The target was a transposase from Bacillaceae, possibly just one domain of it.

Target sequence: MPYHKNKMAAFEAAQNGMRKVTDVYVNLQAMKHDPEFGREVKRFWEEINEAYQQVENADEVASEHQREQLSEFRETLKQYVSELNEYNDLR

Starting minibinder: MIKILLKLLKILKKLLDNVKDPEIMTGILSLIPKVGRLTVKIEKKDNSDEESEEDKEEVIEIAKEIAKVIEKIDKEN

A model of the two together, with the target as the first chain:
């Protein structure tokens, strides 16, 4: 795990984390009646945690402008957590 | 209407995968949960055999916002 941080590399990792978690979110919307739904919900939980960590890492070195955008990433993750709780009730 | 919303989510996902501009990206990220929650809301109403004019208007507004995002991306290219 490289520790040669710069603001662009850490921010790009957070962007990739948001892309990954959102990919799972979109897949979940299309598969609510699929037998694999519960397994994909577990994957969603894992990707949410990964994205939060990447946002935290980026926030440590972020510029003022990047912090605003990372705050918006966090708001999206909050929405995903809220929906994750609803998925657990659907099992 | 649910098929339309799922198609909009797929479009938003493709846009998200291809955009590096953080301001455009956050715009897409704000829209994706809105569409997902609307899909859930409409699924619940399908059991009641009713479509509301408000839901149709919300879908149209989301489609307009997606079109604005696409225009921004086209100008970037």
């Amino acid at each position: 795990m490289p520790y040669h941080k710069n603001k662009m590399a850490a921010f790009e990792a957070a962007q990739n984390g948001m892309r990954k978690v959102t990919d799972v979110y979109v897949n979940l919307q299309a598969m609510k009646h699929d037998p694999e739904f519960g397994r994909e919900v577990k994957r969603f939980w894992e990707e949410i945690n990964e994205a939060y960590q990447q946002v935290e890492n980026a926030d440590e070195v972020a510029s003022e402008h990047q912090r605003e955008q990372l705050s918006e990433f966090r708001e999206t993750l909050k929405q995903y957590v809220s929906e994750l709780n609803e998925y657990n009730d659907l099992r | 209407m649910i098929k339309i919303l799922l198609k909009l989510l797929k479009i938003l996902k493709k846009l998200l995968d291809n955009v590096k501009d953080p301001e455009i990206m956050t715009g897409i990220l704000s829209l994706i949960p809105k569409v997902g929650r609307l899909t859930v809301k409409i699924e619940k109403k399908d059991n009641s055999d009713e479509e509301s004019e408000e839901d149709k208007e919300e879908v149209i507004e989301i489609a307009k916002e997606i079109a604005k995002v696409i225009e921004k991306i086209d100008k970037e290219n």

All structures and all shifts in binding described here were predicted by computation, and none was checked by measurement.

The first variant, L9S/M25L/E43I, scored far below the starting design, our initial baseline. Originally, Leu9 in the binder's first helix lay against the target's Gln29, while in its second helix Met25 met the target's Gln15, Arg19 and Phe73, and Glu43 paired with the target's Lys32. The variant could not be placed reliably, so the costliest change was unclear.

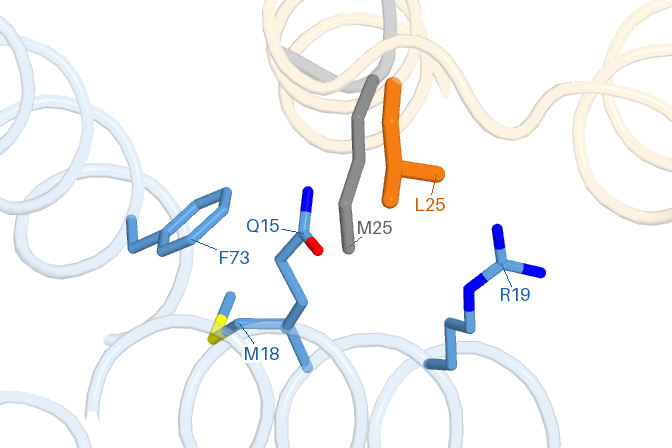
M25L beside the target's Gln15, Met18, Arg19 and Phe73, with the old side chain gray, the new one orange and target residues blue. Throughout, dashed lines are the polar contacts of just the one model drawn; the text goes by what most predictions agree on, which may be fewer bonds.

L6M/L29I/E43D was predicted to diminish binding. Met6, in the first helix, kept leucine's contact with the target's Gln29, and Asp43 kept the salt bridge. In the second helix, Ile29 still reached the target's Met18 and Phe73 but lost Thr76. Branching closer to the backbone may have fitted this largely nonpolar patch less well.

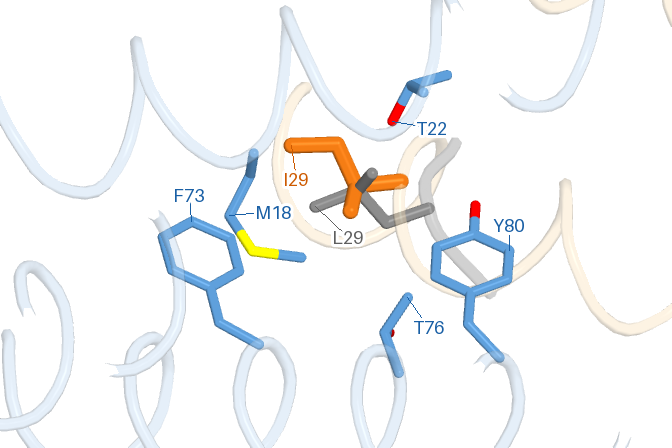
L29I among the target's Met18, Thr22, Phe73, Thr76 and Tyr80.

With L16P/I32H/P33L, the design fell far below the baseline and had no dependable placement. The first helix's Leu16 had rested on the target's Arg19 and Thr22, with a backbone hydrogen bond to Arg19. In the second helix, Ile32 had met the target's Thr22 and Tyr25, and Pro33 its Gln79 and Tyr80. Proline could have distorted the first helix, and histidine brought polarity to a nonpolar contact.

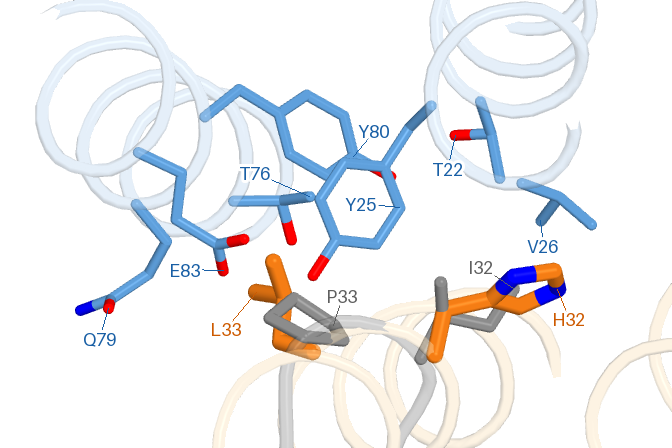
P33L and I32H, overlaid on the earlier design's pose, near the target's Thr22, Tyr25, Gln79 and Tyr80.

D17E/P22Y/V40M scored below the baseline. Tyr22, starting the second helix, added the target's Gln15 to proline's contacts with Phe11 and Gln69, and Met40, farther along, reached the target's Tyr87. However, the first helix's Glu17 sat near the target's like-charged Asp23, and the binder's Lys20 lost its backbone hydrogen bond to Gln15. Those costs may have outweighed the extra packing.

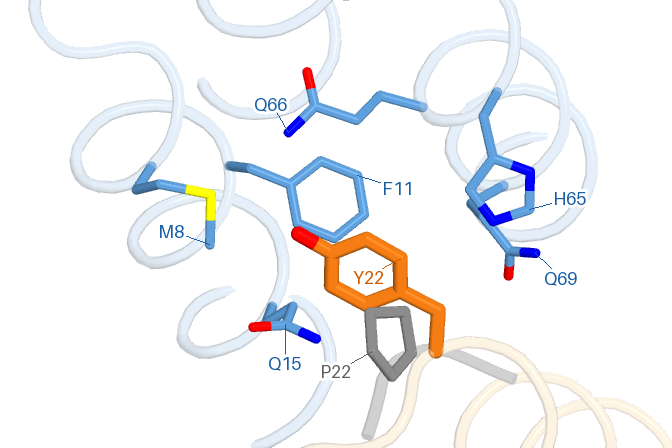
P22Y beside the target's Phe11, Gln15 and Gln69.

Predicted binding dropped sharply with L6F/K20E/P33A. Phe6 spread onto the target's Ala30 as well as Gln29. But Glu20, in the loop between the first two helices, lacked lysine's backbone bond to the target's Gln15, and Ala33 only grazed the target's Gln79 and Glu83. Alanine was perhaps too small to replace proline's ring.

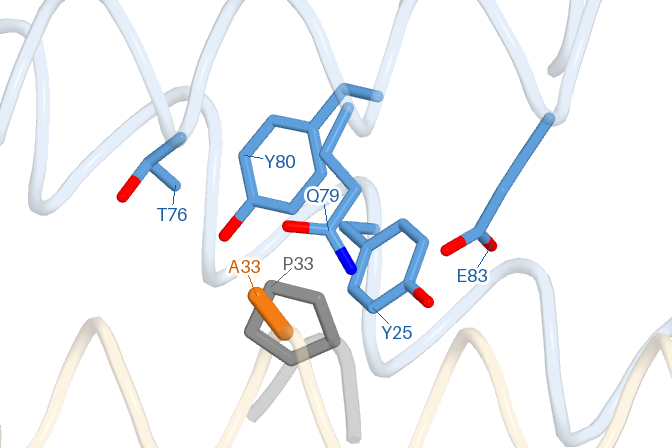
P33A near the target's Gln79, Tyr80 and Glu83.

L16N/L29I/P33A also scored far below the baseline, with no trustworthy arrangement of the complex. It put a polar amide where leucine had covered the target's Arg19 and Thr22, and repeated two changes from earlier losing variants. Weakening several nonpolar contacts together was a plausible cause.

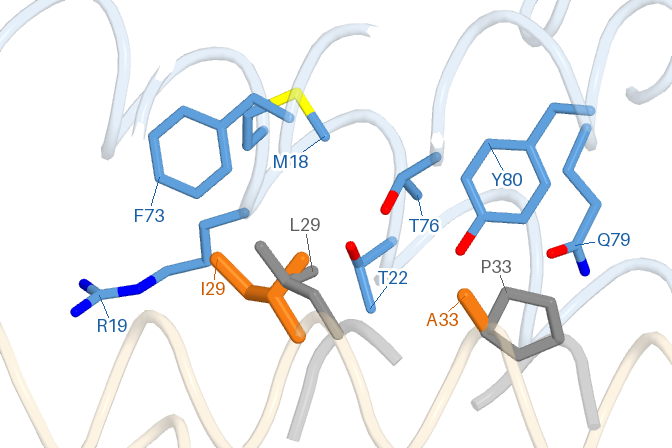
L29I and P33A facing the target's Met18, Phe73, Thr76, Gln79 and Tyr80.

D17E/K20H/L29W was predicted to diminish binding greatly. Its position on the target was uncertain, so new contacts could not be read. Tryptophan may have been too bulky for leucine's place against the target's Met18, Phe73 and Thr76, though the other changes might also have disturbed the loop's bond to Gln15.

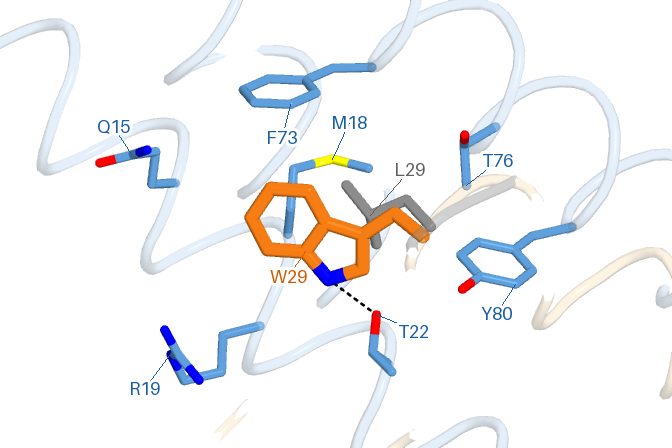
L29W amid the target's Met18, Thr22, Phe73 and Thr76.

V19T/S30K/V40K was predicted to boost binding and became the baseline. In the loop, Thr19 preserved valine's backbone bond to the target's Arg19. In the second helix, Ser30 and Val40 had hardly reached the target. Now Lys30 formed a salt bridge with the target's Glu72, and Lys40 formed one with Glu83 while lying against Tyr87 and hydrogen bonding to it.

The binder's Arg37 also paired with Glu83, and its Leu29 gained a backbone bond to the target's Thr76, although its Thr26 and Glu43 lost their polar links. Long, positive side chains seemed to suit this acidic stretch, but no change was tested alone.

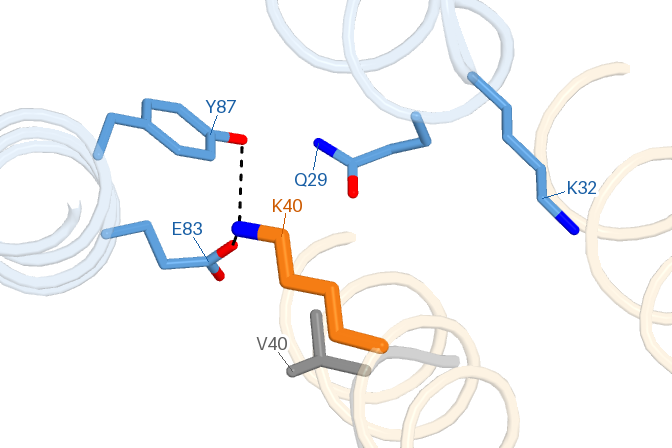
V40K near the target's Lys32, Glu83 and Tyr87.

P22L/L29M/K40R scored below this new baseline. Leu22 kept proline's partners, and Arg40 bridged to the target's Glu83 and Glu86, hydrogen bonding to Tyr25 instead of Tyr87. Met29, however, lost both the packing and the bond to the target's Thr76, and the loop let go of Gln15. Extra charge pairing apparently could not make up for those losses.

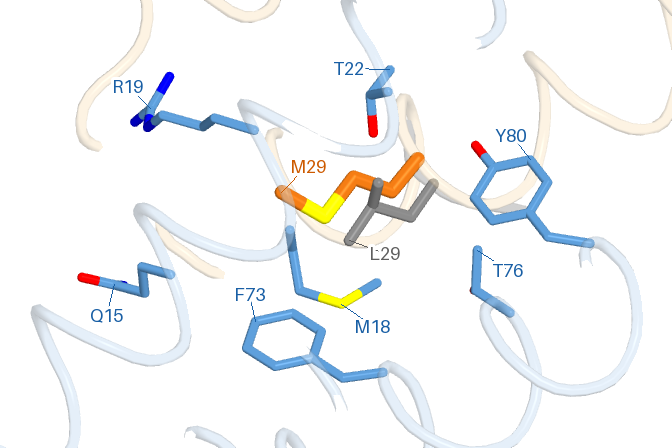
L29M surrounded by the target's Met18, Phe73, Thr76 and Tyr80.

A large predicted loss of binding followed L16A/P22I/K40E. Ile22 retained the old contacts, but Ala16 gave up leucine's packing and backbone bond, scarcely brushing the target's Arg19. Glu40 found the target's Lys32 and Gln29, yet left Tyr87 and put negative charge beside Glu83. Both lost packing and repulsion probably contributed.

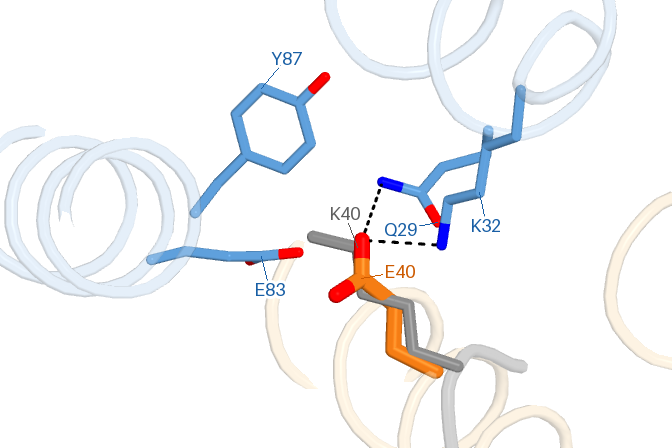
K40E among the target's Gln29, Lys32, Glu83 and Tyr87.

K30I/I32V/E43M came in below the baseline. Val32 still met the target's Thr22 and Tyr25, and Met43 made no lasting contact where glutamate had made little. Ile30 could not keep the salt bridge to the target's Glu72, the likeliest cost, and the binder's Thr26 also slipped off Gln69 and Phe73.

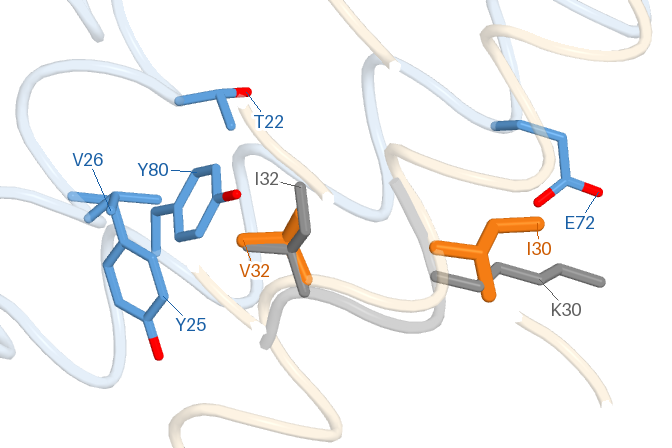
I32V and K30I near the target's Thr22, Tyr25 and Glu72.

K13E/L16E/L29N scored far lower than the baseline and yielded no reliable complex. Lys13, in the first helix, had lain along the target's Thr22 and paired with Asp23, which glutamate would be expected to repel. Both leucines also became polar, presumably weakening the nonpolar middle of the interface.

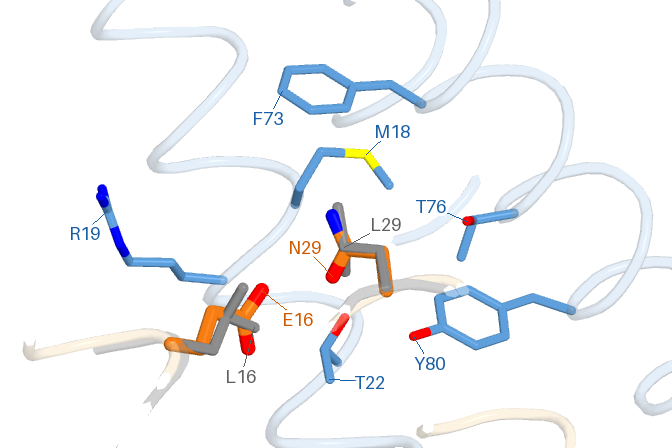
L29N and L16E, superimposed on the earlier design's pose, by the target's Met18, Arg19, Thr22 and Phe73.

M25F/T26I/P33L left predicted binding about level, and the baseline stayed. Phe25 added the target's Met18 and Phe73, Ile26 kept threonine's partners, and Leu33 extended beyond Gln79 to Thr76 and Tyr80. Meanwhile, the binder's Leu29 lost Met18 and Thr76. The larger neighbours seemed to take over its contacts with little net gain.

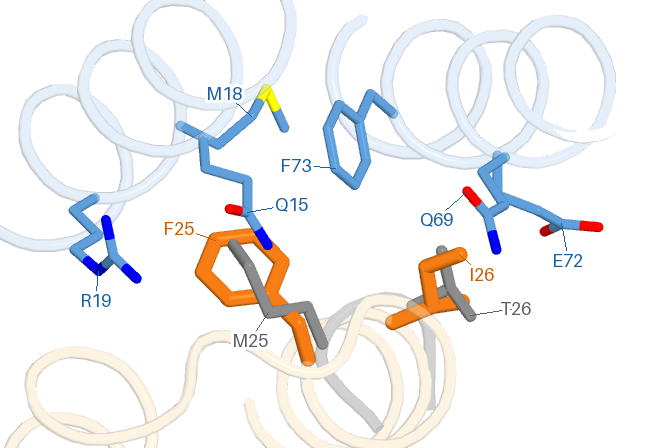
M25F and T26I against the target's Gln15, Met18, Gln69, Glu72 and Phe73.

L6Q/L9T/D17S, all in the first helix, was predicted to diminish binding. Both leucines had rested on the target's Gln29. Now Gln6 made no stable contact and Thr9 touched the target's Val26 instead, while Ser17 remained marginal. Losing nonpolar cover here may have mattered, though the binder's Leu29 also parted from the target's Thr76.

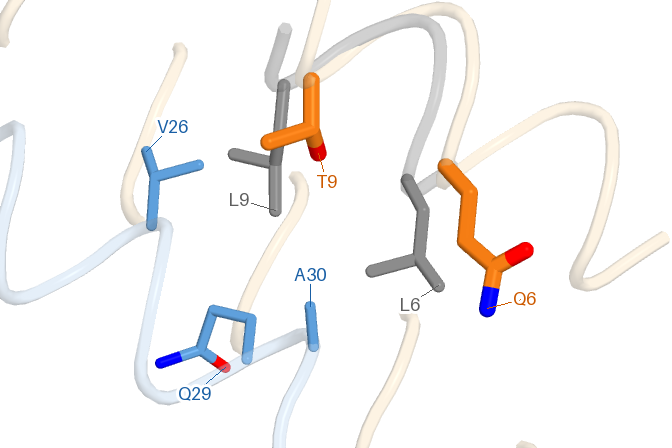
L9T and L6Q opposite the target's Val26, Gln29 and Ala30.

For L16A/D17E/K20M, the score fell below the baseline. Ala16 kept the backbone bond to the target's Arg19 this time, but lost leucine's packing against Arg19 and Thr22. Glu17 again approached the target's Asp23, and Met20 lacked the bond to Gln15. A backbone bond probably could not stand in for leucine's bulk.

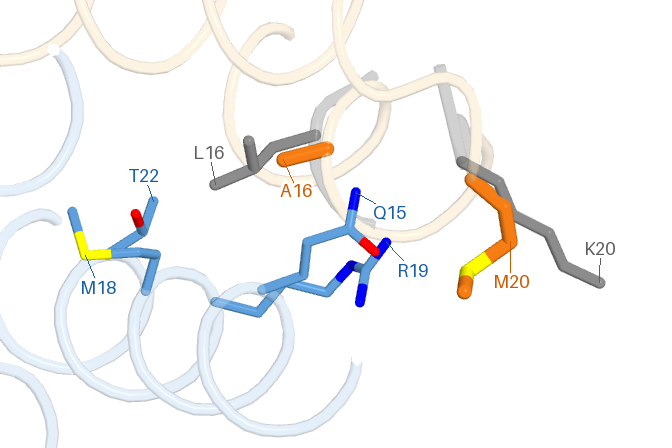
L16A and K20M beside the target's Gln15, Arg19 and Thr22.

L9D/K13D/T19Y was predicted to diminish binding severely, and no convincing placement emerged. Aspartates replaced the leucine against the target's Gln29 and the lysine paired with its Asp23, plausibly turning attraction into repulsion. Whether Tyr19 could keep the loop's bond to the target's Arg19 remained unknown.

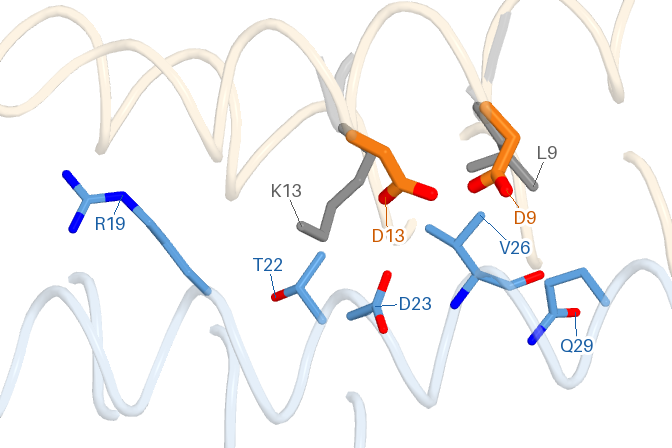
K13D and L9D, laid over the earlier design's pose, near the target's Thr22, Asp23, Val26 and Gln29.

L9W/K13R/R37A landed far below the baseline, again without a dependable pose. Arg13 preserved the positive charge, but Trp9 added much bulk by the target's Gln29. In the second helix, alanine removed the side chain that had hydrogen bonded to the target's Gln79 and paired with Glu83. Crowding or lost polar bonds could have been responsible.

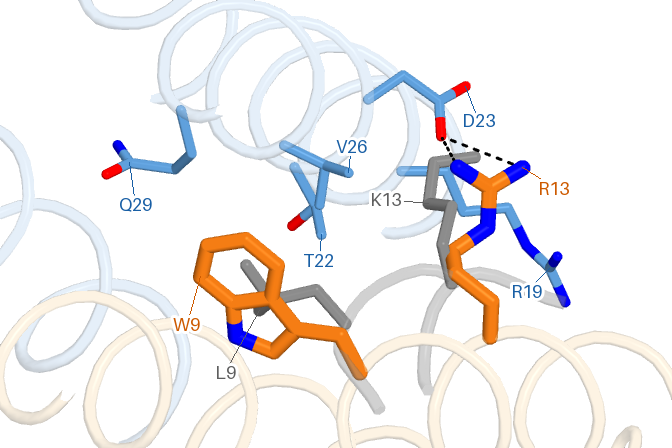
K13R and L9W facing the target's Thr22, Asp23, Val26 and Gln29.

T26V/I32V/I70K scored above the baseline and replaced it. Val26 kept threonine's contacts with the target's Gln69, Glu72 and Phe73. Since threonine's hydrogen bond to Glu72 had already gone, a methyl in place of its hydroxyl may have suited Phe73 better. Val32 added the target's Tyr80, and the binder's Glu23 gained a hydrogen bond to Gln69. Position 70, in the third helix, made no lasting target contact before or after, so contacts could not explain any part it played.

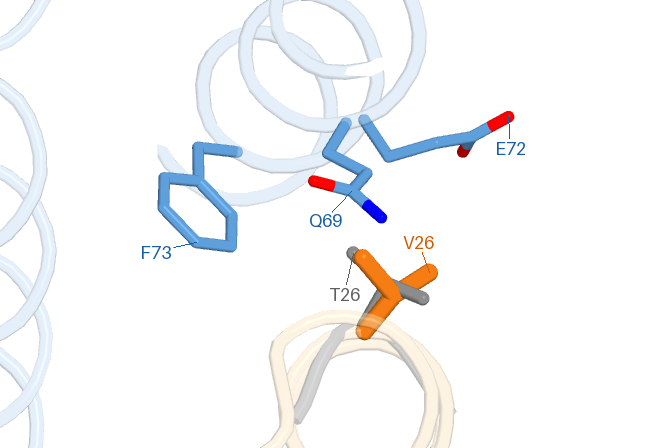
T26V against the target's Gln69, Glu72 and Phe73.

M25S/P33A/R37K was predicted to diminish binding relative to that baseline. Ser25 lost methionine's packing against the target's Gln15 and Arg19, Ala33 only skimmed the target's Gln79, and Lys37 did not reproduce arginine's hydrogen bond to it. The binder's Val32 also lost Tyr80. Shorter side chains seemed to loosen the second helix along its length.

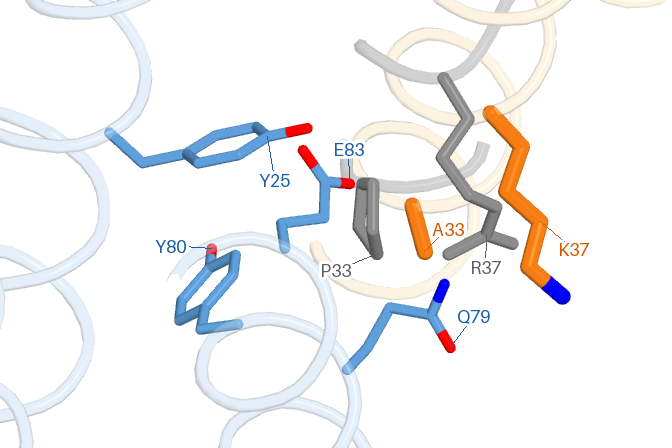
R37K and P33A near the target's Gln79, Tyr80 and Glu83.

The best design overall therefore carried V19T/S30K/V40K and T26V/I32V/I70K. It scored above the start, with a confidently predicted interface.

Final sequence: MIKILLKLLKILKKLLDNTKDPEIMVGILKLVPKVGRLTKKIEKKDNSDEESEEDKEEVIEIAKEIAKVKEKIDKEN

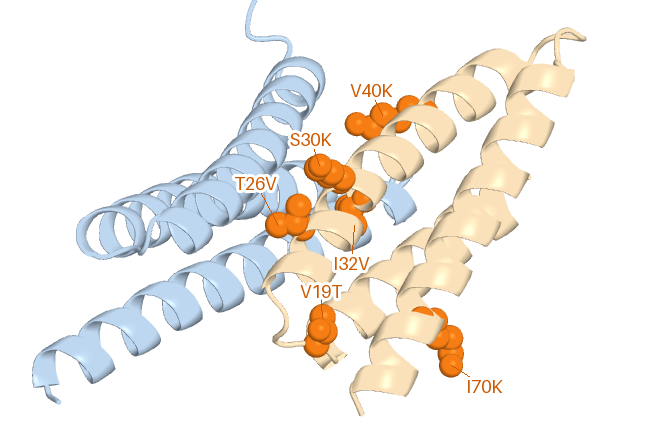
The final complex, with the target pale blue, the binder pale orange and side chains differing from the start as orange spheres.

So what did this target want? Changes always came in groups, so each preference was an inference. The predictions favored a nonpolar core, with the binder's Leu16 against the target's Arg19 and Thr22, and its Leu29 against Met18, Phe73 and Thr76. Every variant replacing either leucine scored lower. Around them, they favored leucines at binder positions 6 and 9, prolines at 22 and 33, methionine at 25 and valines at 26 and 32. Larger residues at 25, 26 and 33 were tolerated together, without gain.

At the edges, the predictions favored positive side chains on the binder: Lys13 by the target's Asp23, Lys30 by Glu72, Arg37 by Gln79, and Lys40 by Glu83 and Tyr87. They also favored a loop whose backbone bonded to the target's Arg19 and Gln15, as with Thr19 and Lys20. They disfavored acidic changes near the target's Asp23 or Glu83, small or polar replacements in the core, and tryptophan at binder positions 9 or 29. Added contacts were not enough when established ones were lost.